Target, a metal dependent phosphohydrolase from Frankiaceae: MRPEPGIAATESFAAEMHAGQLDKAGEEYIGHPLRVCATVGRTAAAAGVDPVHAQLAALLHDVVEDTPVTLANLAERGYSPQVVATVDALTKRPEEPVRDYLARVAADPAAVVVKHADMADNSDPVRLGRLPAEEADRLTRRYVARRAMLDELVVERAATPPGRHGSG

Starting design, an 80-residue minibinder: MELDFKLFLKYYELVDENAVELKKLQKEYGMTIEEFKEYVLKNEEFQELFKEFKEETGISEDELLKEFMKDILFYIKNSK

Here is the predicted structure of the unmutated complex.
């Protein structure tokens, strides 16, 4: 019966798992999940999402995708089924079309909060300024389109709530 | 150079779909980039997109295909 790890313990775990990884600008990769975590700590409540849930998911959101850690490993460490499910929704699968991936994100409000912060960090013009101008421009355009696609999917889901059977 | 935002979204949705398709066809069949360009030109969704782009901007098929392929290849390189 392991208690769920807190934010500080999860920061340490994510830093350990991402150790030695670099982002596209050559900076330590752990900086990305730390910045996403800080952002969702400020934005989650306004979106009706538990800030701790969003922060844990933000810290872990690339751990399964980019390291040998599995969703089962996260559960074994004591992360709640809700946090594990949010990390799962944020983990792109092999050959998965982007729209299908974003639909899984759209189905989890905490994943939406994290994904918005994730895309904002990936398209931050200061950090993109370290890339060739054409690459930065293509990434910016792609993230504008992906954000709009996610927001459309969130609206569509709100119009057709899941699990509604025989009520009303 | 005004582009309708719905057309902008259609473009990137199709880029995303074709990036996945290209990776699959390269892995399974060894399809070359030149073979994939021919595959794209025969695709009904691409031809519908081109018709709209031509009406909105006057872009040629070759110019649109070049940008489309650049976006596909760039996203494959940077798919994270």
């Amino acid at each position: 019966m392991r208690p769920e790890p807190g934010i500080a313990a999860t920061e340490s775990f994510a830093a350990e798992m991402h150790a030695g990884q670099l982002d596209k600008a050559g900076e330590e990769y752990i900086g990305h999940p730390l910045r996403v975590c800080a952002t969702v700590g400020r934005t989650a409540a306004a979106a009706g999402v538990d800030p701790v849930h969003a922060q844990l998911a933000a810290l872990l959101h690339d751990v399964v995708e980019d390291t040998p850690v599995t969703l089962a490993n996260l559960a074994e460490r004591g992360y709640s089924p809700q946090v594990v499910a949010t990390v799962d929704a944020l983990t792109k699968r092999p050959e998965e079309p982007v729209r299908d991936y974003l639909a899984r994100v759209a189905a989890d409000p905490a994943a939406v909060v994290v994904k918005h912060a994730d895309m904002a960090d990936n398209s931050d013009p200061v950090r993109l300024g370290r890339l060739p101008a054409e690459e930065a421009d293509r990434l910016t355009r792609r993230y504008v389109a992906r954000r709009a696609m996610l927001d459309e999917l969130v609206v569509e889901r709100a119009a057709t709530p899941p699990g509604r059977h025989g009520s009303g | 150079m005004e582009l309708d935002f719905k057309l902008f979204l259609k473009y990137y949705e199709l880029v995303d779909e074709n990036a996945v398709e290209l990776k699959k066809l390269q892995k399974e069949y060894g399809m070359t980039i030149e073979e994939f360009k021919e595959y794209v030109l025969k695709n009904e969704e691409f031809q519908e997109l081109f018709k709209e782009f031509k009406e909105e901007t006057g872009i040629s098929e070759d110019e649109l295909l070049k940008e489309f392929m650049k976006d596909i290849l760039f996203y494959i390189k940077n798919s994270k």

The site is mostly helical. The binder's helix 1 lies along a small nonpolar patch formed by the target's Val144, Ala145 and Ala148, and reaches toward Glu95 and Val98. Helix 4 faces a charged stretch around the target's Glu135, Arg138 and Arg142, while the binder's tail ends near Tyr29 and Asp66.

All structures and effects of edits described here are inferred by computation, not measured. Each variant is compared with the working design, the best so far, and edits always name binder residues.

## Variant 1

What does Phe74Ile do in helix 4?

Result: It is predicted to impair binding severely. Phe74 rests against the target's Glu135 and Arg138, and isoleucine offers them a smaller surface with no ring. The variant cannot be placed reliably, so its new contacts are unknown.

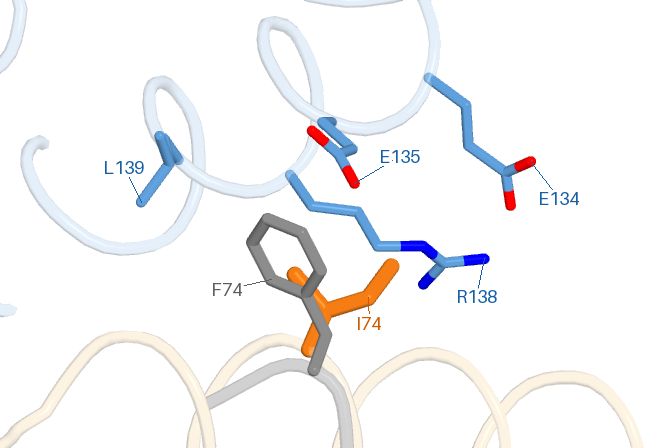
Phe74Ile overlaid on the earlier pose near the target's Glu135, Arg138 and Leu139, with the old side chain gray, the new one orange and target residues blue. Here and below, any dashes link polar atoms that lie close in one sampled model; a bond that most other predictions lack is treated as absent in the text.

## Variant 2

How does Val20Glu + Lys80Met fare?

Result: The pair is computed to be highly unfavorable, and no dependable pose emerges. Val20 touches the target's Glu95, which could repel a glutamate. Lys80 hydrogen-bonds to the target's Tyr29 and forms a salt bridge with Asp66, which uncharged methionine cannot keep. Either edit could be responsible.

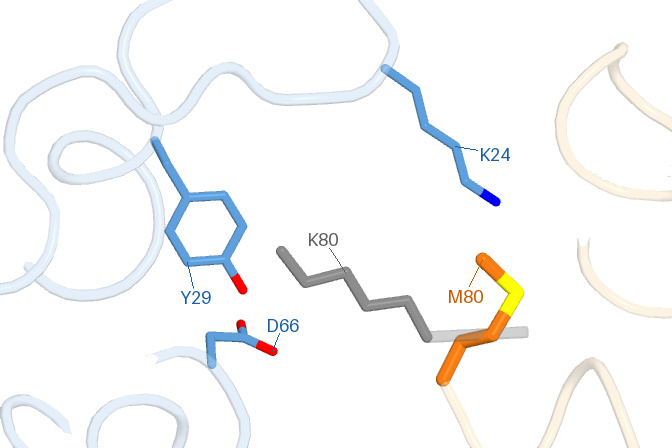
Lys80Met beside the target's Lys24, Tyr29 and Asp66.

## Variant 3

What happens with Phe8Ile in helix 1?

Result: Binding is predicted to diminish sharply. Phe8 covers the target's Arg141, Val144 and Ala145. The starting design may depend on that broad contact, although the variant's position is too uncertain to confirm this.

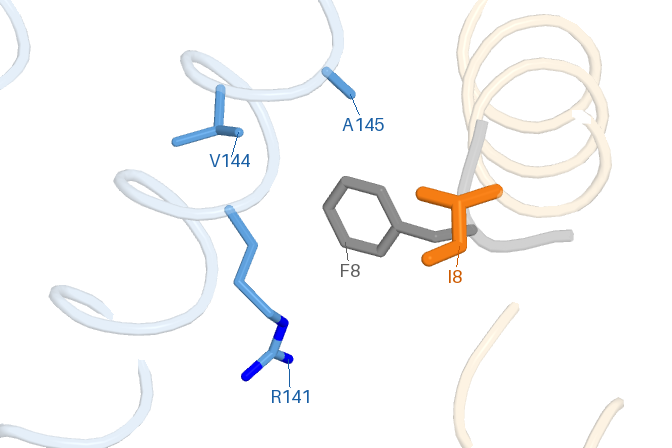
Phe8Ile with the target's Arg141, Val144 and Ala145.

## Variant 4

What follows from Phe5Leu + Lys24Ile?

Result: These edits are predicted to destabilize the complex greatly. Phe5 leans on the target's Ala148, and the binder's Lys24 only grazes the target's Glu95. A ring and a positive charge disappear together, and with no trustworthy pose their effects cannot be separated.

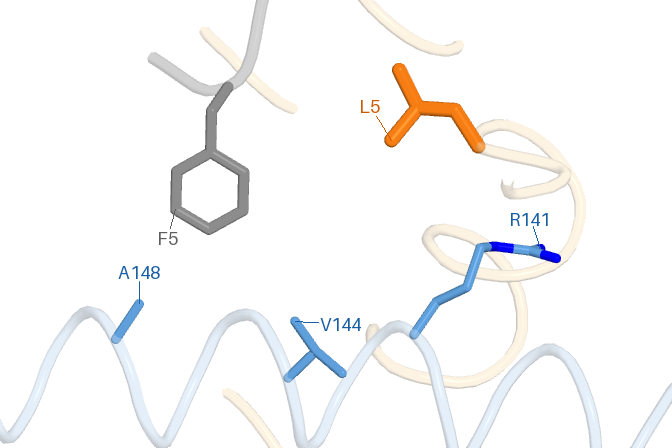
Phe5Leu overlaid on the earlier pose near the target's Arg141, Val144 and Ala148.

## Variant 5

How does Leu9Tyr affect the complex?

Result: It is predicted to be strongly deleterious. Leu9 sits against the target's Ala145 and Ala148. Their tiny side chains let a helix approach closely, so a bulky ring may not fit, though the modelled placement is unreliable.

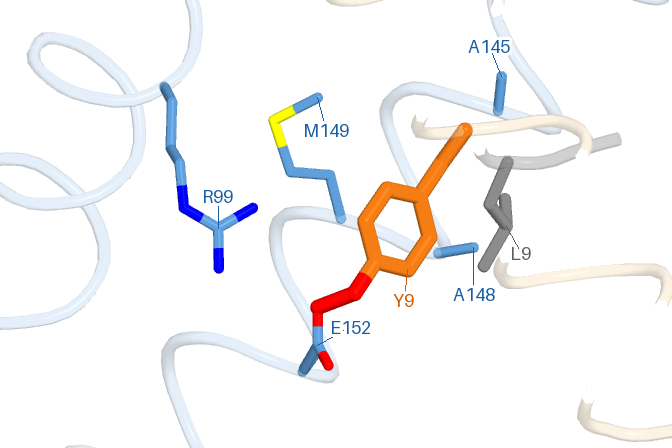
Leu9Tyr near the target's Ala145, Ala148 and Met149.

## Variant 6

What about Phe8Trp + Asp71Tyr, one edit in each contacting helix?

Result: A large impairment of binding is predicted, with no settled pose. Tryptophan enlarges the ring that lies on the target's Arg141, Val144 and Ala145, while tyrosine removes the charge that pairs Asp71 with the target's Arg138. Crowding, the lost salt bridge or both could matter.

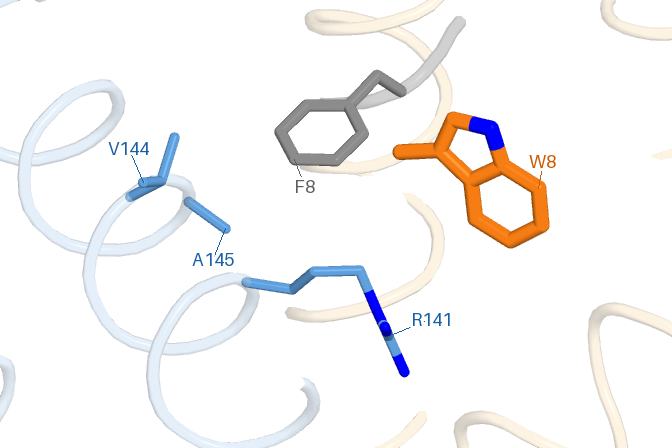
Phe8Trp with the target's Arg141, Val144 and Ala145.

## Variant 7

Where does Asp16Gln + Lys24Arg lead?

Result: The combination is computed to be very unfavorable. Asp16 touches the target's Val98, and glutamine removes its charge near an arginine-rich surface. Arginine at binder position 24 stays positive beside the target's Glu95. The lost acid is a plausible cause, but neither edit is isolated and the pose is unresolved.

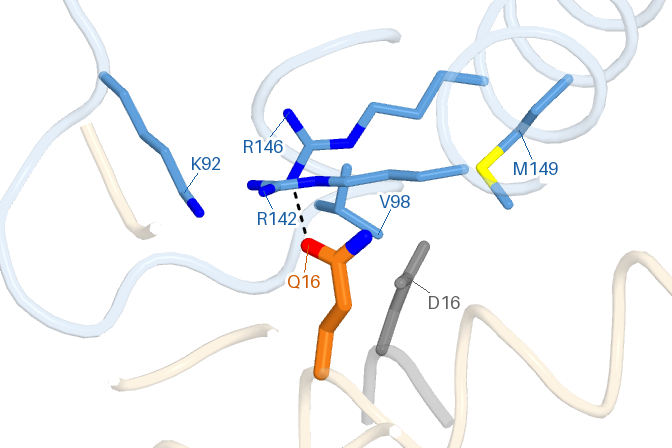
Asp16Gln among the target's Val98, Arg142 and Arg146.

## Variant 8

What does Leu9Phe do?

Result: This edit is predicted to diminish binding heavily, again without a credible pose. Phenylalanine lacks tyrosine's hydroxyl yet fares similarly, suggesting that the ring itself suits the target's Ala145 and Ala148 poorly.

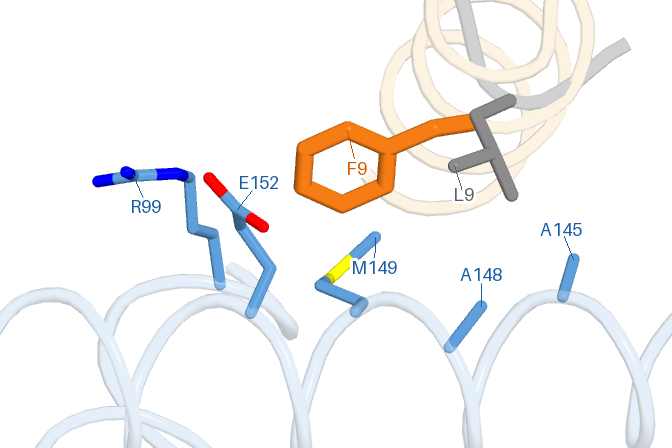
Leu9Phe near the target's Ala145, Ala148 and Met149.

## Variant 9

How do Leu9Tyr + Lys80Arg behave together?

Result: They are predicted to destabilize the complex, though less drastically than Leu9Tyr alone. Arginine keeps the charge that Lys80 presents to the target's Asp66 and may partly offset the ring at position 9. The docking is too uncertain to show how.

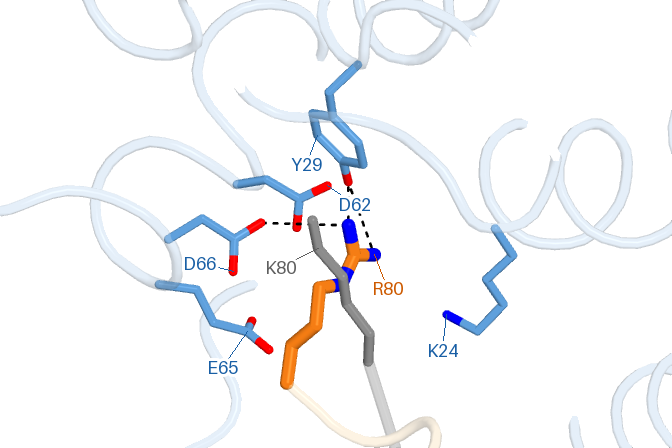
Lys80Arg near the target's Tyr29, Asp62, Glu65 and Asp66.

## Variant 10

What comes of Phe5Arg + Asn78Tyr?

Result: The pair is predicted to boost binding greatly, and this variant becomes the working design. Arg5 trades contact with the target's Ala148 for a salt bridge with Glu152. Asn78 touches only the target's Lys24, whereas Tyr78 also reaches Leu131, Glu135 and Leu139, hydrogen-bonds to Glu135 and makes a backbone hydrogen bond with Arg142. A large ring with a polar tip suits this mixture of leucines and charges.

Elsewhere, the binder's Tyr75 gains a hydrogen bond to the target's Lys92, and Phe8 loses contact with the target's Arg141. Both edits plausibly contribute, but their shares are unknown.

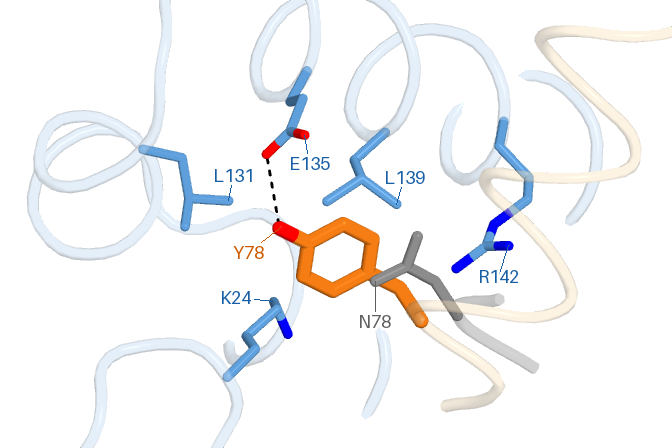
Asn78Tyr among the target's Lys24, Leu131, Glu135, Leu139 and Arg142.

## Variant 11

Does Asp71Glu change anything?

Result: It is predicted to be neutral and is not kept. The longer acid retains the salt bridge to the target's Arg138 and adds one to Arg142. However, the binder's Lys70 loses its contacts with the target's Glu134 and Arg138, and Tyr78 loses its backbone hydrogen bond. The gains and losses may cancel.

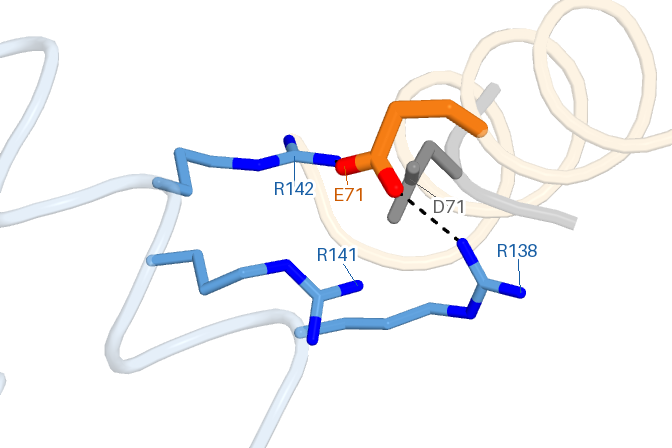
Asp71Glu with the target's Arg138, Arg141 and Arg142.

## Variant 12

What is the effect of Lys70Trp in helix 4?

Result: It is computed to be strongly unfavorable. Lys70 sits near the like charge of the target's Arg138 but forms a salt bridge with Glu134. Tryptophan lies against Glu134, Glu135 and Arg138 without pairing any charge. The binder's Tyr78 and Lys80 also lose backbone hydrogen bonds, and Lys80 its bridge to the target's Asp66. Extra surface apparently cannot replace these polar links.

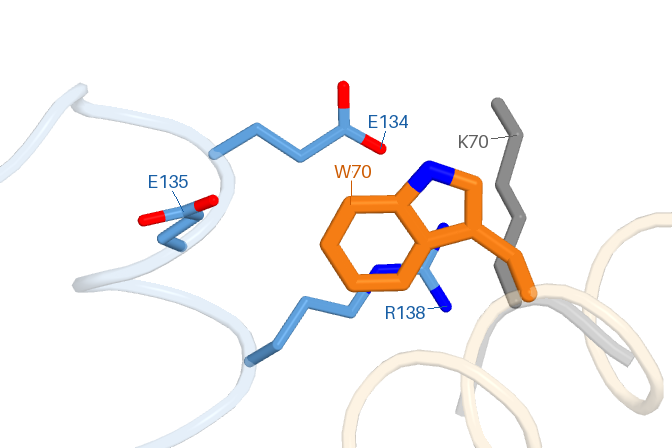
Lys70Trp against the target's Glu134, Glu135 and Arg138.

## Variant 13

How does Glu17Arg + Lys80Arg compare?

Result: Predicted binding is essentially unchanged, so the working design stays. Arg17 rests on the target's Pro97, which Glu17 only brushes. In the working design, Lys80 pairs with the target's Asp62, Glu65 and Asp66. Arg80 lets go of Glu65 but adds a backbone hydrogen bond with Arg142. This acidic cluster seems to accept either positive side chain.

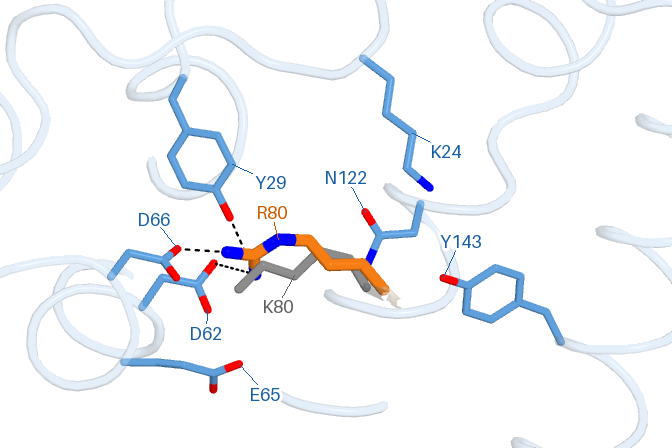
Lys80Arg near the target's Asp62, Glu65, Asp66 and Tyr143.

## Variant 14

What does Phe74Ile do in the current working design?

Result: Here it is predicted to improve binding, and it is carried forward. Ile74 keeps phenylalanine's contacts with the target's Glu135 and Arg138 and adds Leu139, a natural partner for a branched hydrocarbon. The binder's Asp16 and Lys24 gain salt bridges to the target's Arg142 and Glu95, respectively, while some contacts of Tyr75, Tyr78 and Lys80 lapse.

The same edit is strongly deleterious in the prediction for variant 1. The only sequence differences are Arg5 and Tyr78, which may anchor the binder well enough for isoleucine to settle in.

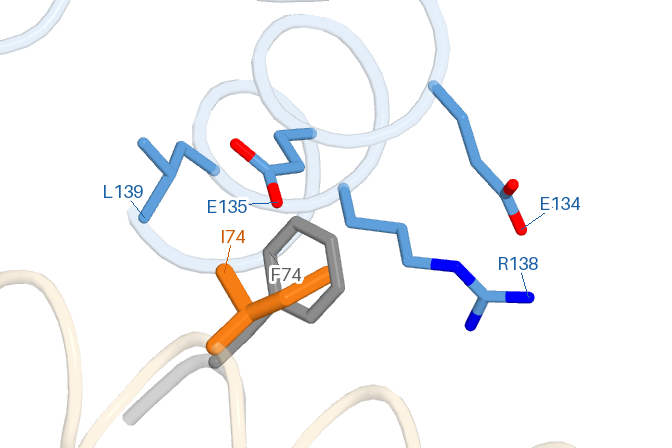
Phe74Ile against the target's Glu135, Arg138 and Leu139.

## Variant 15

How does the design respond to Phe8Thr?

Result: The edit is predicted to be neutral and is not adopted. Threonine makes no lasting contact where Phe8 covers the target's Arg141, Val144 and Ala145, and the binder's Tyr12 loses its hydrogen bond to Arg141. The contacts do not explain why this costs so little. Given variant 3, the ring may matter less once other anchors exist.

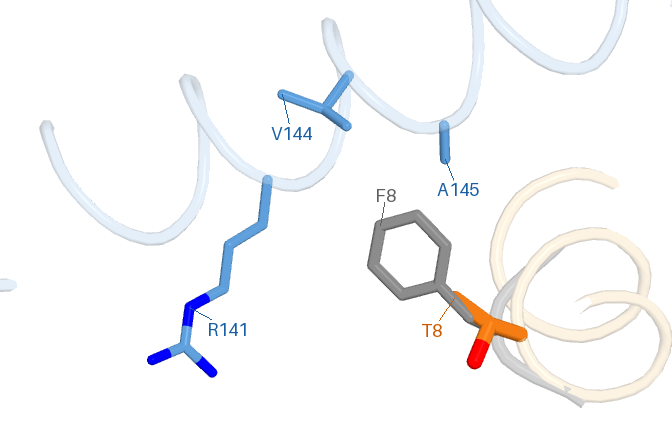
Phe8Thr near the target's Arg141, Val144 and Ala145.

## Variant 16

What happens with Asp16Gly + Val20Ile?

Result: The complex is predicted to be greatly destabilized, and no convincing pose remains. Asp16 now bridges the target's Arg142 and Arg146 as well as touching Val98. Glycine removes that side chain and tends to loosen helices. Isoleucine only slightly enlarges the residue facing the target's Glu95, so glycine is the likelier cause.

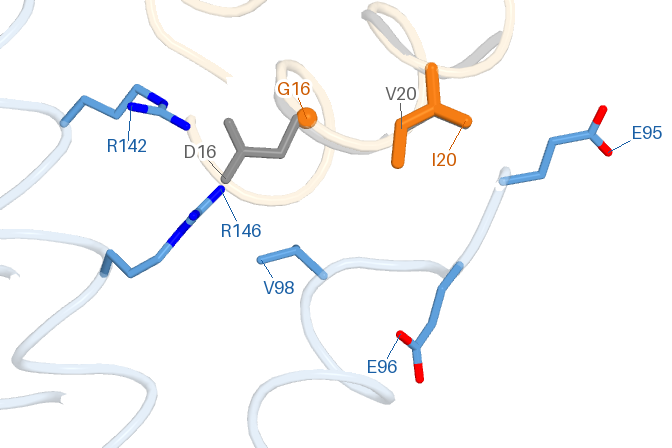
Asp16Gly + Val20Ile overlaid on the earlier pose near the target's Glu95, Val98, Arg142 and Arg146.

## Variant 17

And how does Leu9Ile + Val20Ile fare?

Result: The pair is predicted to be beneficial and joins the working design. Ile9 leaves the target's Ala145, keeps Ala148 and reaches Met149 and Glu152, staying nonpolar without a ring's bulk. Ile20 touches the target's Glu95 as valine does, and the binder's Glu13 gains a salt bridge to the target's Arg99. Neither edit can be credited alone, but the tolerance of Ile20 adds to the suspicion of glycine in variant 16.

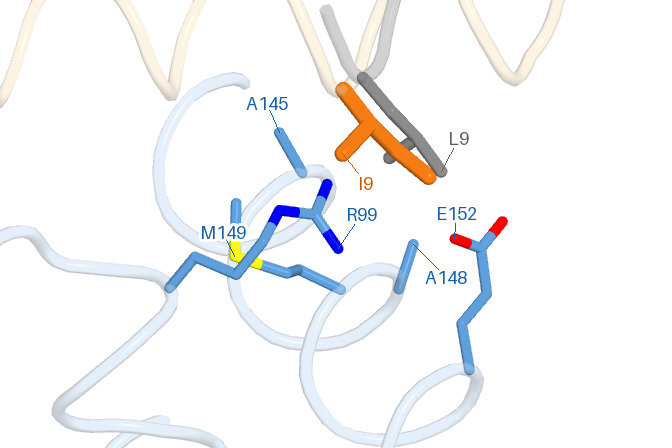
Leu9Ile near the target's Ala148, Met149 and Glu152.

## The final design

The best design overall carries Phe5Arg + Leu9Ile + Val20Ile + Phe74Ile + Asn78Tyr. It is predicted to bind far better than the start, with a confidently modelled interface.

Final sequence: MELDRKLFIKYYELVDENAIELKKLQKEYGMTIEEFKEYVLKNEEFQELFKEFKEETGISEDELLKEFMKDILIYIKYSK

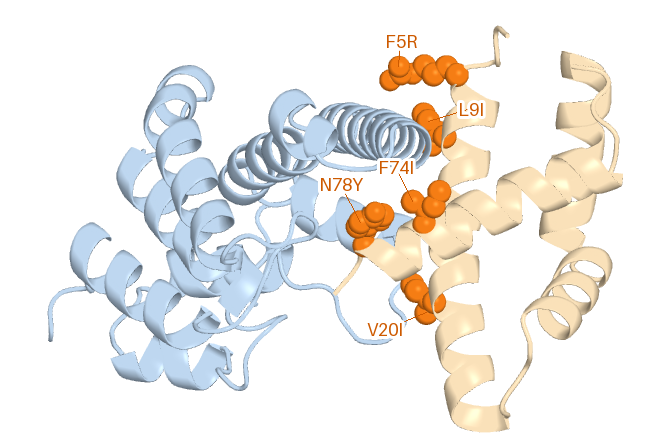
The final complex, with the target pale blue, the binder pale orange and side chains that differ from the start as orange spheres.

## What this target wants

The predictions favor compact nonpolar contacts surrounded by matched charges. On binder helix 1, that means arginine at 5 for the target's Glu152, a branched aliphatic residue at 9 against Ala148 and Met149, and acids at 13 and 16 for Arg99, Arg142 and Arg146. Binder positions 20 and 24 meet the target's Glu95 with a small hydrocarbon and a lysine. Phe8 and Tyr12 cover the target's Arg141 and Ala145, although Phe8 appears dispensable in a well-anchored design.

On helix 4, the predictions favor lysine at 70 for the target's Glu134, either acid at 71 for Arg138, and tyrosine at 78 against Leu131, Glu135 and Leu139. Isoleucine at 74 is favored with Arg5 and Tyr78 present, but not in the starting design. At the tail, position 80 appears to accept lysine or arginine.

The predictions argue against aromatic rings at 9 and tryptophan at 70. Less certainly, since those edits come paired with others, they also disfavor removing the charge at 16, 71 or 80, or placing an acid at 20 beside the target's Glu95.